# Tuning an antibody Fv against a spirochete HPr

The starting design was an antibody Fv with loops from both chains resting on the phosphocarrier protein HPr from Spirochaetota. All structures and binding outcomes here were computed, and none was measured. Numbering runs sequentially along each chain.

Target: MKIELTVINKSGLHAKPASLIVETASRFKNTKINIIKNSSTINAKSILGILSLEANQGTSLVFEANGREENEALQALKNLFDLHFGELPGGKP

Starting Fv: VH: EVQLLESGGGLVQPGGSLRLSCAASGFTLSNSMMSWVRQAPGKGLEWVSAILSDRDNTYYADSVKGRFTISRDNSKNTLYLQMNSLRDEDTAVYYCAKFEILGGSVFFGDWGQGTLVTVSS VL: DIQMTQSPSSLSASVGDRVTITCQASQDIDDLLNWYQQRPGKAPKLLIFEATSLHTGVPSRFSGSGSGTDFTFTISSLQPEDIATYYCQQIQMLPLTFGQGTKLEIK

This is the structural model for those sequences.
Amino acid sequence: MKIELTVINKSGLHAKPASLIVETASRFKNTKINIIKNSSTINAKSILGILSLEANQGTSLVFEANGREENEALQALKNLFDLHFGELPGGKP
Amino acid sequence: EVQLLESGGGLVQPGGSLRLSCAASGFTLSNSMMSWVRQAPGKGLEWVSAILSDRDNTYYADSVKGRFTISRDNSKNTLYLQMNSLRDEDTAVYYCAKFEILGGSVFFGDWGQGTLVTVSS
Amino acid sequence: DIQMTQSPSSLSASVGDRVTITCQASQDIDDLLNWYQQRPGKAPKLLIFEATSLHTGVPSRFSGSGSGTDFTFTISSLQPEDIATYYCQQIQMLPLTFGQGTKLEIK
């Protein structure tokens, strides 16, 4: 099951947003969650995988979830992106 | 063939500075994620720092944050670690390591031979 | 920070023995665990990634298992060249952390 999410926070997927993605994805222990950017696939539960994407503002990412909790996982990740990882306008925490 | 060759280690007094170099060959450094990992004599491995493809995208262990700076010179295909305000606990062999991504998994696939830094009065 | 605890800290075994090393993470890290071998005087070398996957060229006597917090590394039939210190490493969160190491000797 796949969903496309766009990075809309000004600072992109730096360490704090990356940590939030890991924490969110890791709640779903019976579901495999990958992030696809262009031809690269990384494990959404690994912070270095996420950081390696170097996803800036405006980057579109495909989240792929496969498992028992795939719907809940994608919805939780969508909510996280919709909240801009809790960042204020202008890219400040 | 990937090769990593560290240099710049030596004896230094507490509070001193050293700059380590890691000469890379067999791959383009600017396209890679790189790290420094250290090992105190007779002790285990400790991650120190990482730099991603974007040279401004750097990360540090808390024990070195504010004192060490990871950087690279793409024209020389060389990774650096600038170490300032050195302490006795910084004594270690320092390894340069290249990250690999395989099937979405991340690991240290290639390592240098290490260079010894001794911080002693 | 995620702490990685290996057991035992050291062991001696005979050629041909089955050797088992455990690694425990302080929180659930899914399968995001690597195993490295460091022979005396050498740099570490990756053996196993993603808890169970053998890296290219690694002999099949090496294996890994586990997920979550409890992981096991096994050498099915110990060889003289397996004298080394073995480290687990988590890659879920920064800082990246290693276990304290398990020193393996041949009796």

Heavy-chain Phe99 and Val106 and light-chain Leu94 and Leu96 clustered around target Leu48. CDR-H2 lay against the target's Leu51 and Glu54, while CDR-L3 reached its Val22, Ser26 and Ile47. In CDR-L1, light-chain Asp28 and Asp30 formed salt bridges with target Lys29 and Lys45, respectively. Each round was built on the best design so far, called the baseline, and compared with it.

## CDR-L1 and the heavy-chain loops

Round 1 tried light-chain Leu32Arg, replacing a leucine that packed against target Lys45 and Ser46. The substitution was predicted to weaken affinity drastically and was dropped. No reliable binding pose emerged, so the arginine's contacts were unknown. A long, positive side chain beside a lysine plausibly brought both repulsion and crowding.

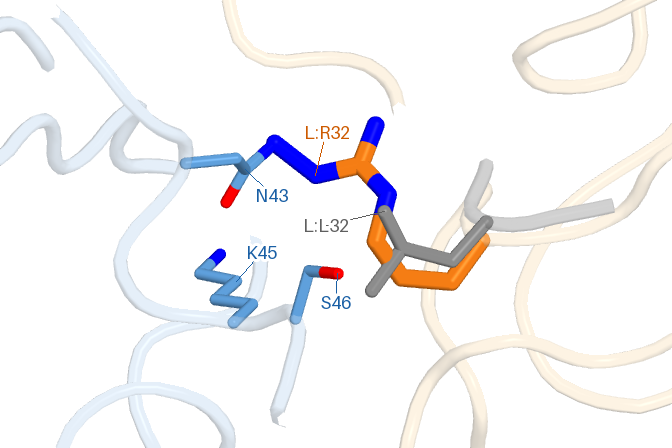
Light-chain Leu32Arg near target Asn43, Lys45 and Ser46, with the old side chain gray, the new one orange and target residues blue. Dashes in these pictures mark polar contacts in a single prediction; the discussion ignores those that don't recur across predictions.

Round 2 made heavy-chain Ile101Gln in CDR-H3, where the isoleucine only grazed target Ser52. With it, the binder was predicted to bind more readily, and it became the baseline. Glutamine brushed target Ile42 and Ser52, too lightly to explain the gain. An amide may simply have suited this loosely packed spot better than a hydrocarbon.

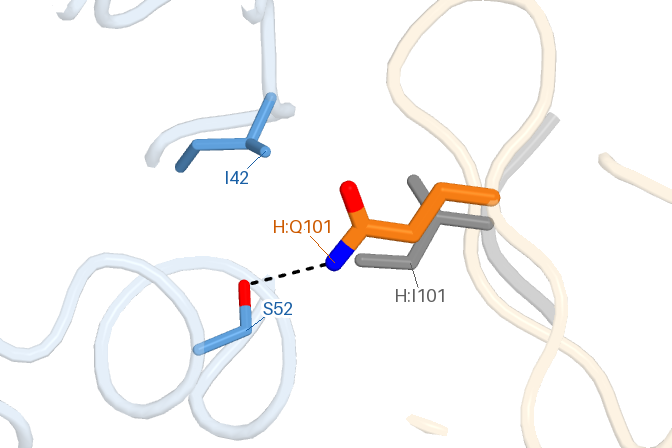
Heavy-chain Ile101Gln with target Ile42 and Ser52.

Round 3 combined heavy-chain Asn57Leu/Phe99Tyr. The asparagine had skimmed target Glu54, and the phenylalanine had packed on target Leu48. In the modelled complex the pair reduced affinity, so neither was kept. Leu57 made faint contact with target His14, and Tyr99 still met Leu48. A hydroxyl may have been unwelcome in that nonpolar cluster, but the two effects could not be separated.

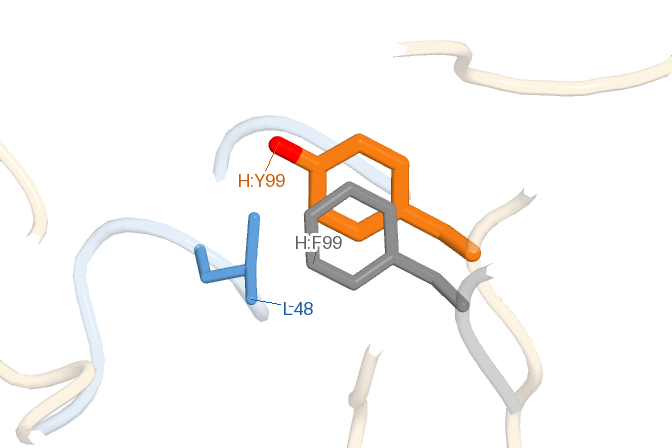
Heavy-chain Phe99Tyr with target Leu48.

## CDR-H2 and CDR-L3

Round 4 paired heavy-chain Asp54His with light-chain Ile91Glu. In the baseline, the aspartate had little contact with target Glu54, and the isoleucine's backbone hydrogen-bonded to target Ser46. This form was predicted to grip more tightly, and both substitutions were carried forward.

Heavy-chain His54 packed on Glu54 and bonded to it through its backbone, while light-chain Glu91 hydrogen-bonded to Ser46. A backbone bond to Glu54 also shifted from heavy-chain Ser53 to Arg55, and light-chain Asp28 gained packing on target Lys29. Removing an acid near an acid and offering serine a polar partner both made chemical sense, though neither could be credited alone.

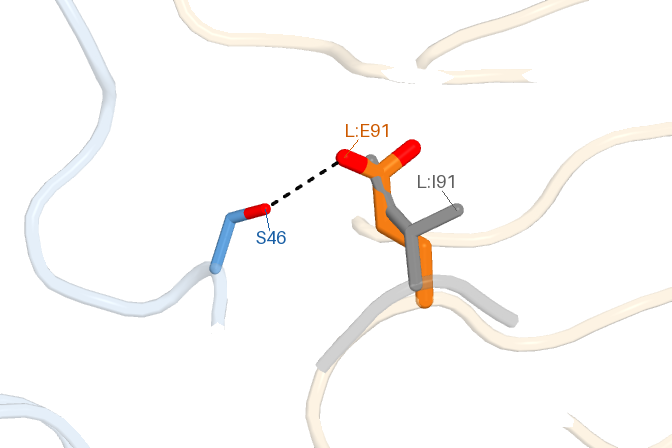
Light-chain Ile91Glu with target Ser46.

Round 5 tested light-chain Leu96Met, at another residue packed against target Leu48. The variant was expected to track the baseline closely and was not adopted. Methionine kept the contact, suggesting that a similarly sized nonpolar side chain could do the same job.

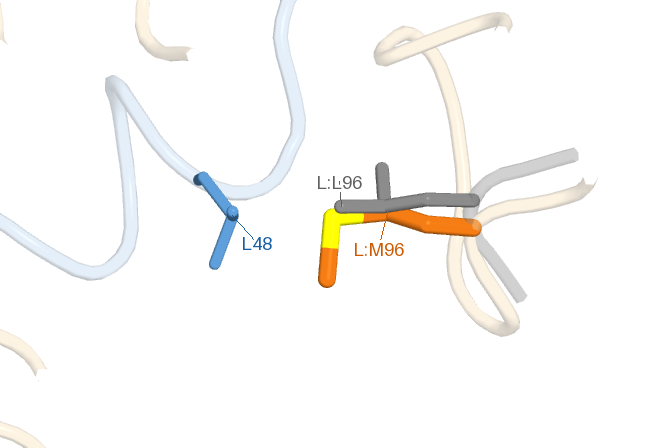
Light-chain Leu96Met with target Leu48.

Round 6 introduced heavy-chain Arg55Phe. The arginine hydrogen-bonded to target Asn56 and, through its backbone, to target Glu54. Predicted affinity was essentially unchanged, and arginine stayed. Phenylalanine retained the backbone bond and packed on both residues, so the positive charge appeared dispensable.

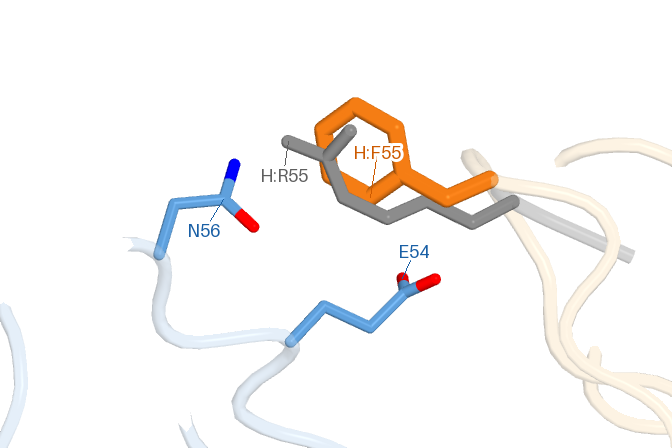
Heavy-chain Arg55Phe with target Glu54 and Asn56.

Round 7 made heavy-chain Leu52Thr, replacing a leucine that leaned on target Leu51. The binder was now predicted to bind more readily, and this became the baseline. Threonine packed on target Glu54 and hydrogen-bonded to it, probably because a short side chain with a hydroxyl suited that carboxylate.

Other heavy-chain contacts shifted too. Met33 picked up target Leu48, Arg55 packed on target Asn56, and Gln101 bonded to the backbone of target Thr41, although His54 lost its packing on Glu54. Some of the gain may have come from this wider settling.

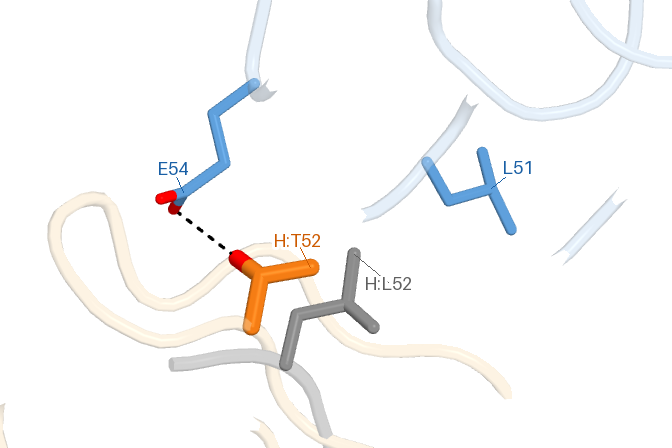
Heavy-chain Leu52Thr with target Leu51 and Glu54.

Round 8 joined heavy-chain Arg55Asp to light-chain Asp28Pro. The arginine had hydrogen-bonded to target Glu54 and packed on it and Asn56, while the aspartate had packed and formed a salt bridge with target Lys29. Together they were computed to reduce affinity and were discarded. Heavy-chain Asp55 kept the backbone bond and hydrogen-bonded to Asn56, but put a negative charge beside Glu54. Light-chain Pro28 made no lasting contact. Repulsion, the lost salt bridge, or both could have been responsible.

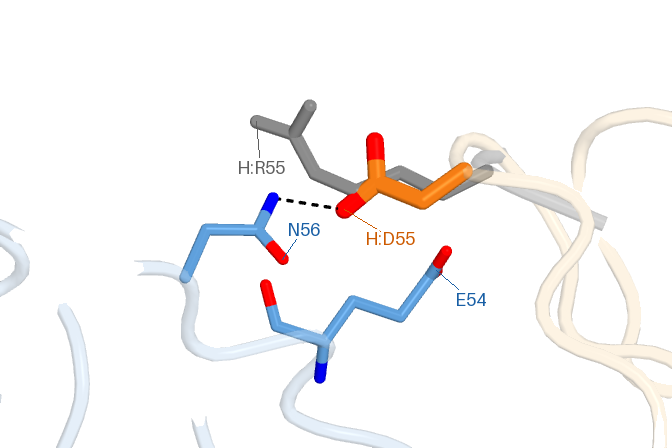
Heavy-chain Arg55Asp with target Glu54 and Asn56.

## The target's Lys45 to Leu48 stretch

Round 9 tried light-chain Leu32Val at the residue lying on target Lys45 and Ser46. This form was predicted to grip about as tightly, and the baseline stood. Valine preserved both contacts, so a smaller nonpolar group seemed sufficient, even though packing lapsed between heavy-chain Met33 and target Leu48 and between light-chain Glu91 and Ser46.

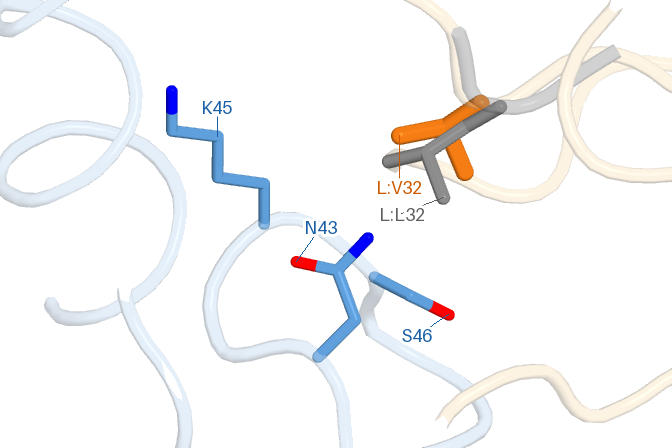
Light-chain Leu32Val with target Asn43, Lys45 and Ser46.

Round 10 made light-chain Asp30Ser, replacing the salt-bridge partner of target Lys45. With serine included, the binder was expected to match the baseline, which was retained. Serine hardly reached the lysine. The salt bridge probably contributed little, as is common when water competes for both charges.

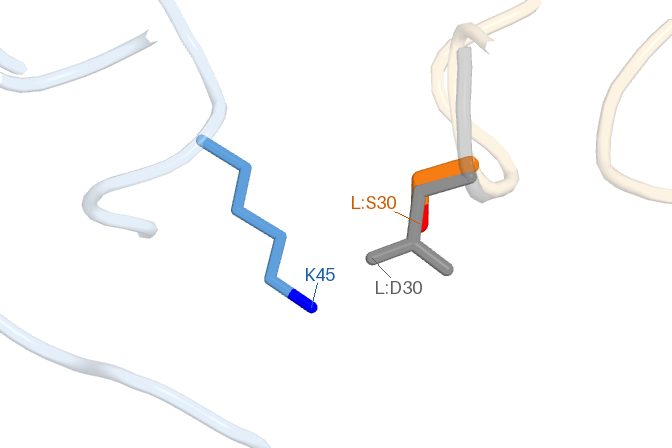
Light-chain Asp30Ser with target Lys45.

Round 11 tested heavy-chain Phe99Trp, enlarging the ring that rested on target Leu48. It weakened predicted affinity and was set aside. Tryptophan still packed on Leu48, and light-chain Glu91 gained a backbone bond to target Ser46, but heavy-chain Met33 lost its Leu48 contact. The larger ring may have disturbed an already well-filled cluster.

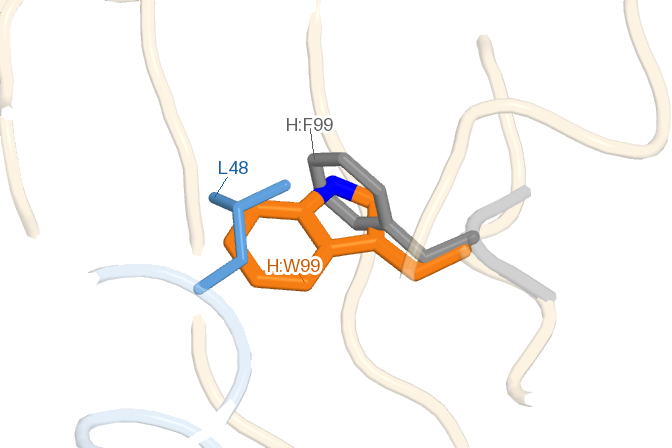
Heavy-chain Phe99Trp with target Leu48.

Round 12 combined light-chain Leu32Val/Gln92Asn. The leucine lay on target Lys45 and Ser46. The glutamine packed on target Val22, hydrogen-bonded to target Ser26 and paired backbones with target Ile47. The binder was predicted to bind much as before, and the pair was not kept. Valine held its contacts, while light-chain Glu91 again lost packing on Ser46. Asparagine preserved both hydrogen bonds and exchanged the Val22 contact for a bond to the Lys45 backbone, apparently an even trade.

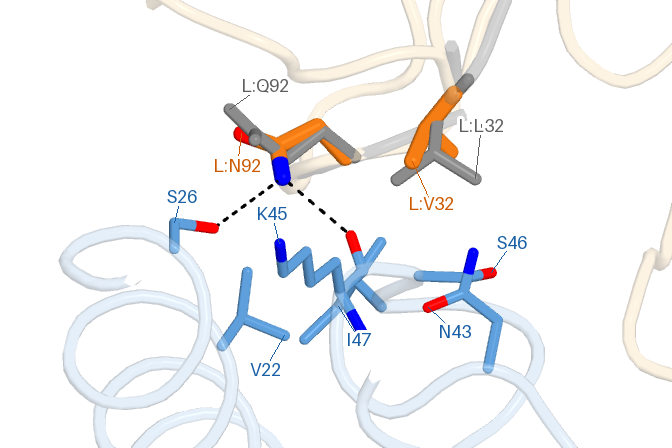
Light-chain Leu32Val/Gln92Asn with target Val22, Ser26, Asn43, Lys45, Ser46 and Ile47.

## The Glu54 loop and the light-chain contacts

Round 13 tried heavy-chain Arg55Leu, removing the arginine that engaged target Glu54 and Asn56. In the modelled complex it was affinity-neutral, so the baseline stayed. Leucine lost Asn56 but still packed on Glu54 and kept its backbone bond there. As with phenylalanine, those shared contacts seemed to be enough.

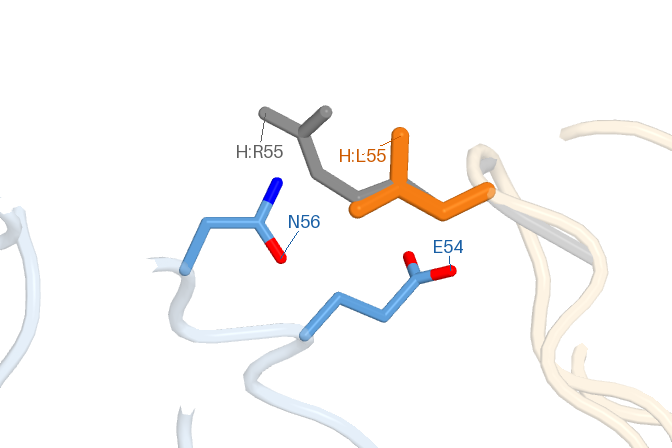
Heavy-chain Arg55Leu with target Glu54 and Asn56.

Round 14 placed light-chain Leu32Glu at the contact with target Lys45 and Ser46. This form was predicted to grip less tightly and was dropped. Glutamate kept the packing, and both it and light-chain Glu50 gained hydrogen bonds to target Asn43, while light-chain Glu91 lost packing on Ser46. No salt bridge to Lys45 appeared. The new bonds probably failed to repay the cost of partly burying a charge in an already acidic region of the binder.

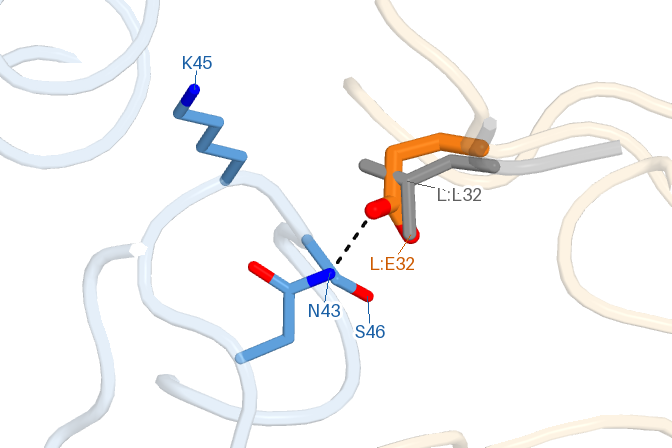
Light-chain Leu32Glu with target Asn43, Lys45 and Ser46.

Round 15 combined heavy-chain Arg55Leu with light-chain Gln92Asn. The arginine had contacted target Glu54 and Asn56, and the glutamine target Val22, Ser26 and Ile47. The combination was expected to track the baseline and was not adopted. Leucine held on to Glu54, and asparagine again kept Ser26 and Ile47 while trading Val22 for the Lys45 backbone. The two substitutions appeared to be tolerated together without adding anything.

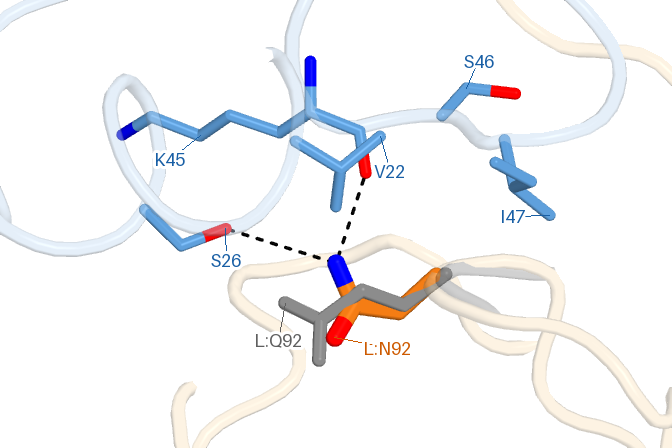
Light-chain Gln92Asn with target Val22, Ser26, Lys45, Ser46 and Ile47.

## What this HPr surface wants

The best design came from round 7 and carried heavy-chain Leu52Thr/Asp54His/Ile101Gln and light-chain Ile91Glu. Its interface was confidently modelled, and it was predicted to bind far better than the starting Fv.

Best design: VH: EVQLLESGGGLVQPGGSLRLSCAASGFTLSNSMMSWVRQAPGKGLEWVSAITSHRDNTYYADSVKGRFTISRDNSKNTLYLQMNSLRDEDTAVYYCAKFEQLGGSVFFGDWGQGTLVTVSS VL: DIQMTQSPSSLSASVGDRVTITCQASQDIDDLLNWYQQRPGKAPKLLIFEATSLHTGVPSRFSGSGSGTDFTFTISSLQPEDIATYYCQQEQMLPLTFGQGTKLEIK

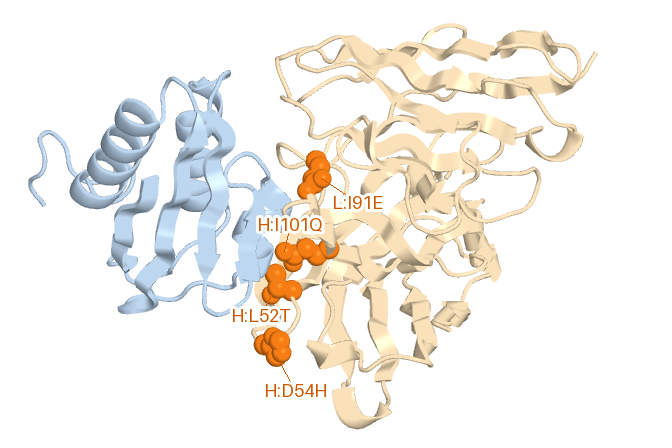
The whole final complex, with the target pale blue, the binder pale orange and side chains that differ from the start as orange spheres.

The predictions favored a snug nonpolar cluster around target Leu48, formed by heavy-chain Met33, Phe99 and Val106 with leucine or methionine at light-chain 96. Tryptophan at heavy-chain 99 was best avoided, and tyrosine was suspect. Light-chain 32 called for an uncharged aliphatic residue such as leucine or valine, since either charge fared worse, arginine especially.

Around target Glu54, they favored threonine at heavy-chain 52 and a backbone bond from heavy-chain 55, where arginine, phenylalanine and leucine all served. Keeping acids out of heavy-chain 54 and 55 looked prudent, although that evidence came from paired substitutions, as did the support for heavy-chain His54 and light-chain Glu91.

Elsewhere, they favored glutamine at heavy-chain 101 and accepted either amide at light-chain 92, facing target Ser26. The salt bridge from light-chain Asp30 looked optional, while that from Asp28 was never tested alone. Extra hydrogen bonds did not guarantee better predicted binding, particularly when they came with a charge at a nonpolar contact.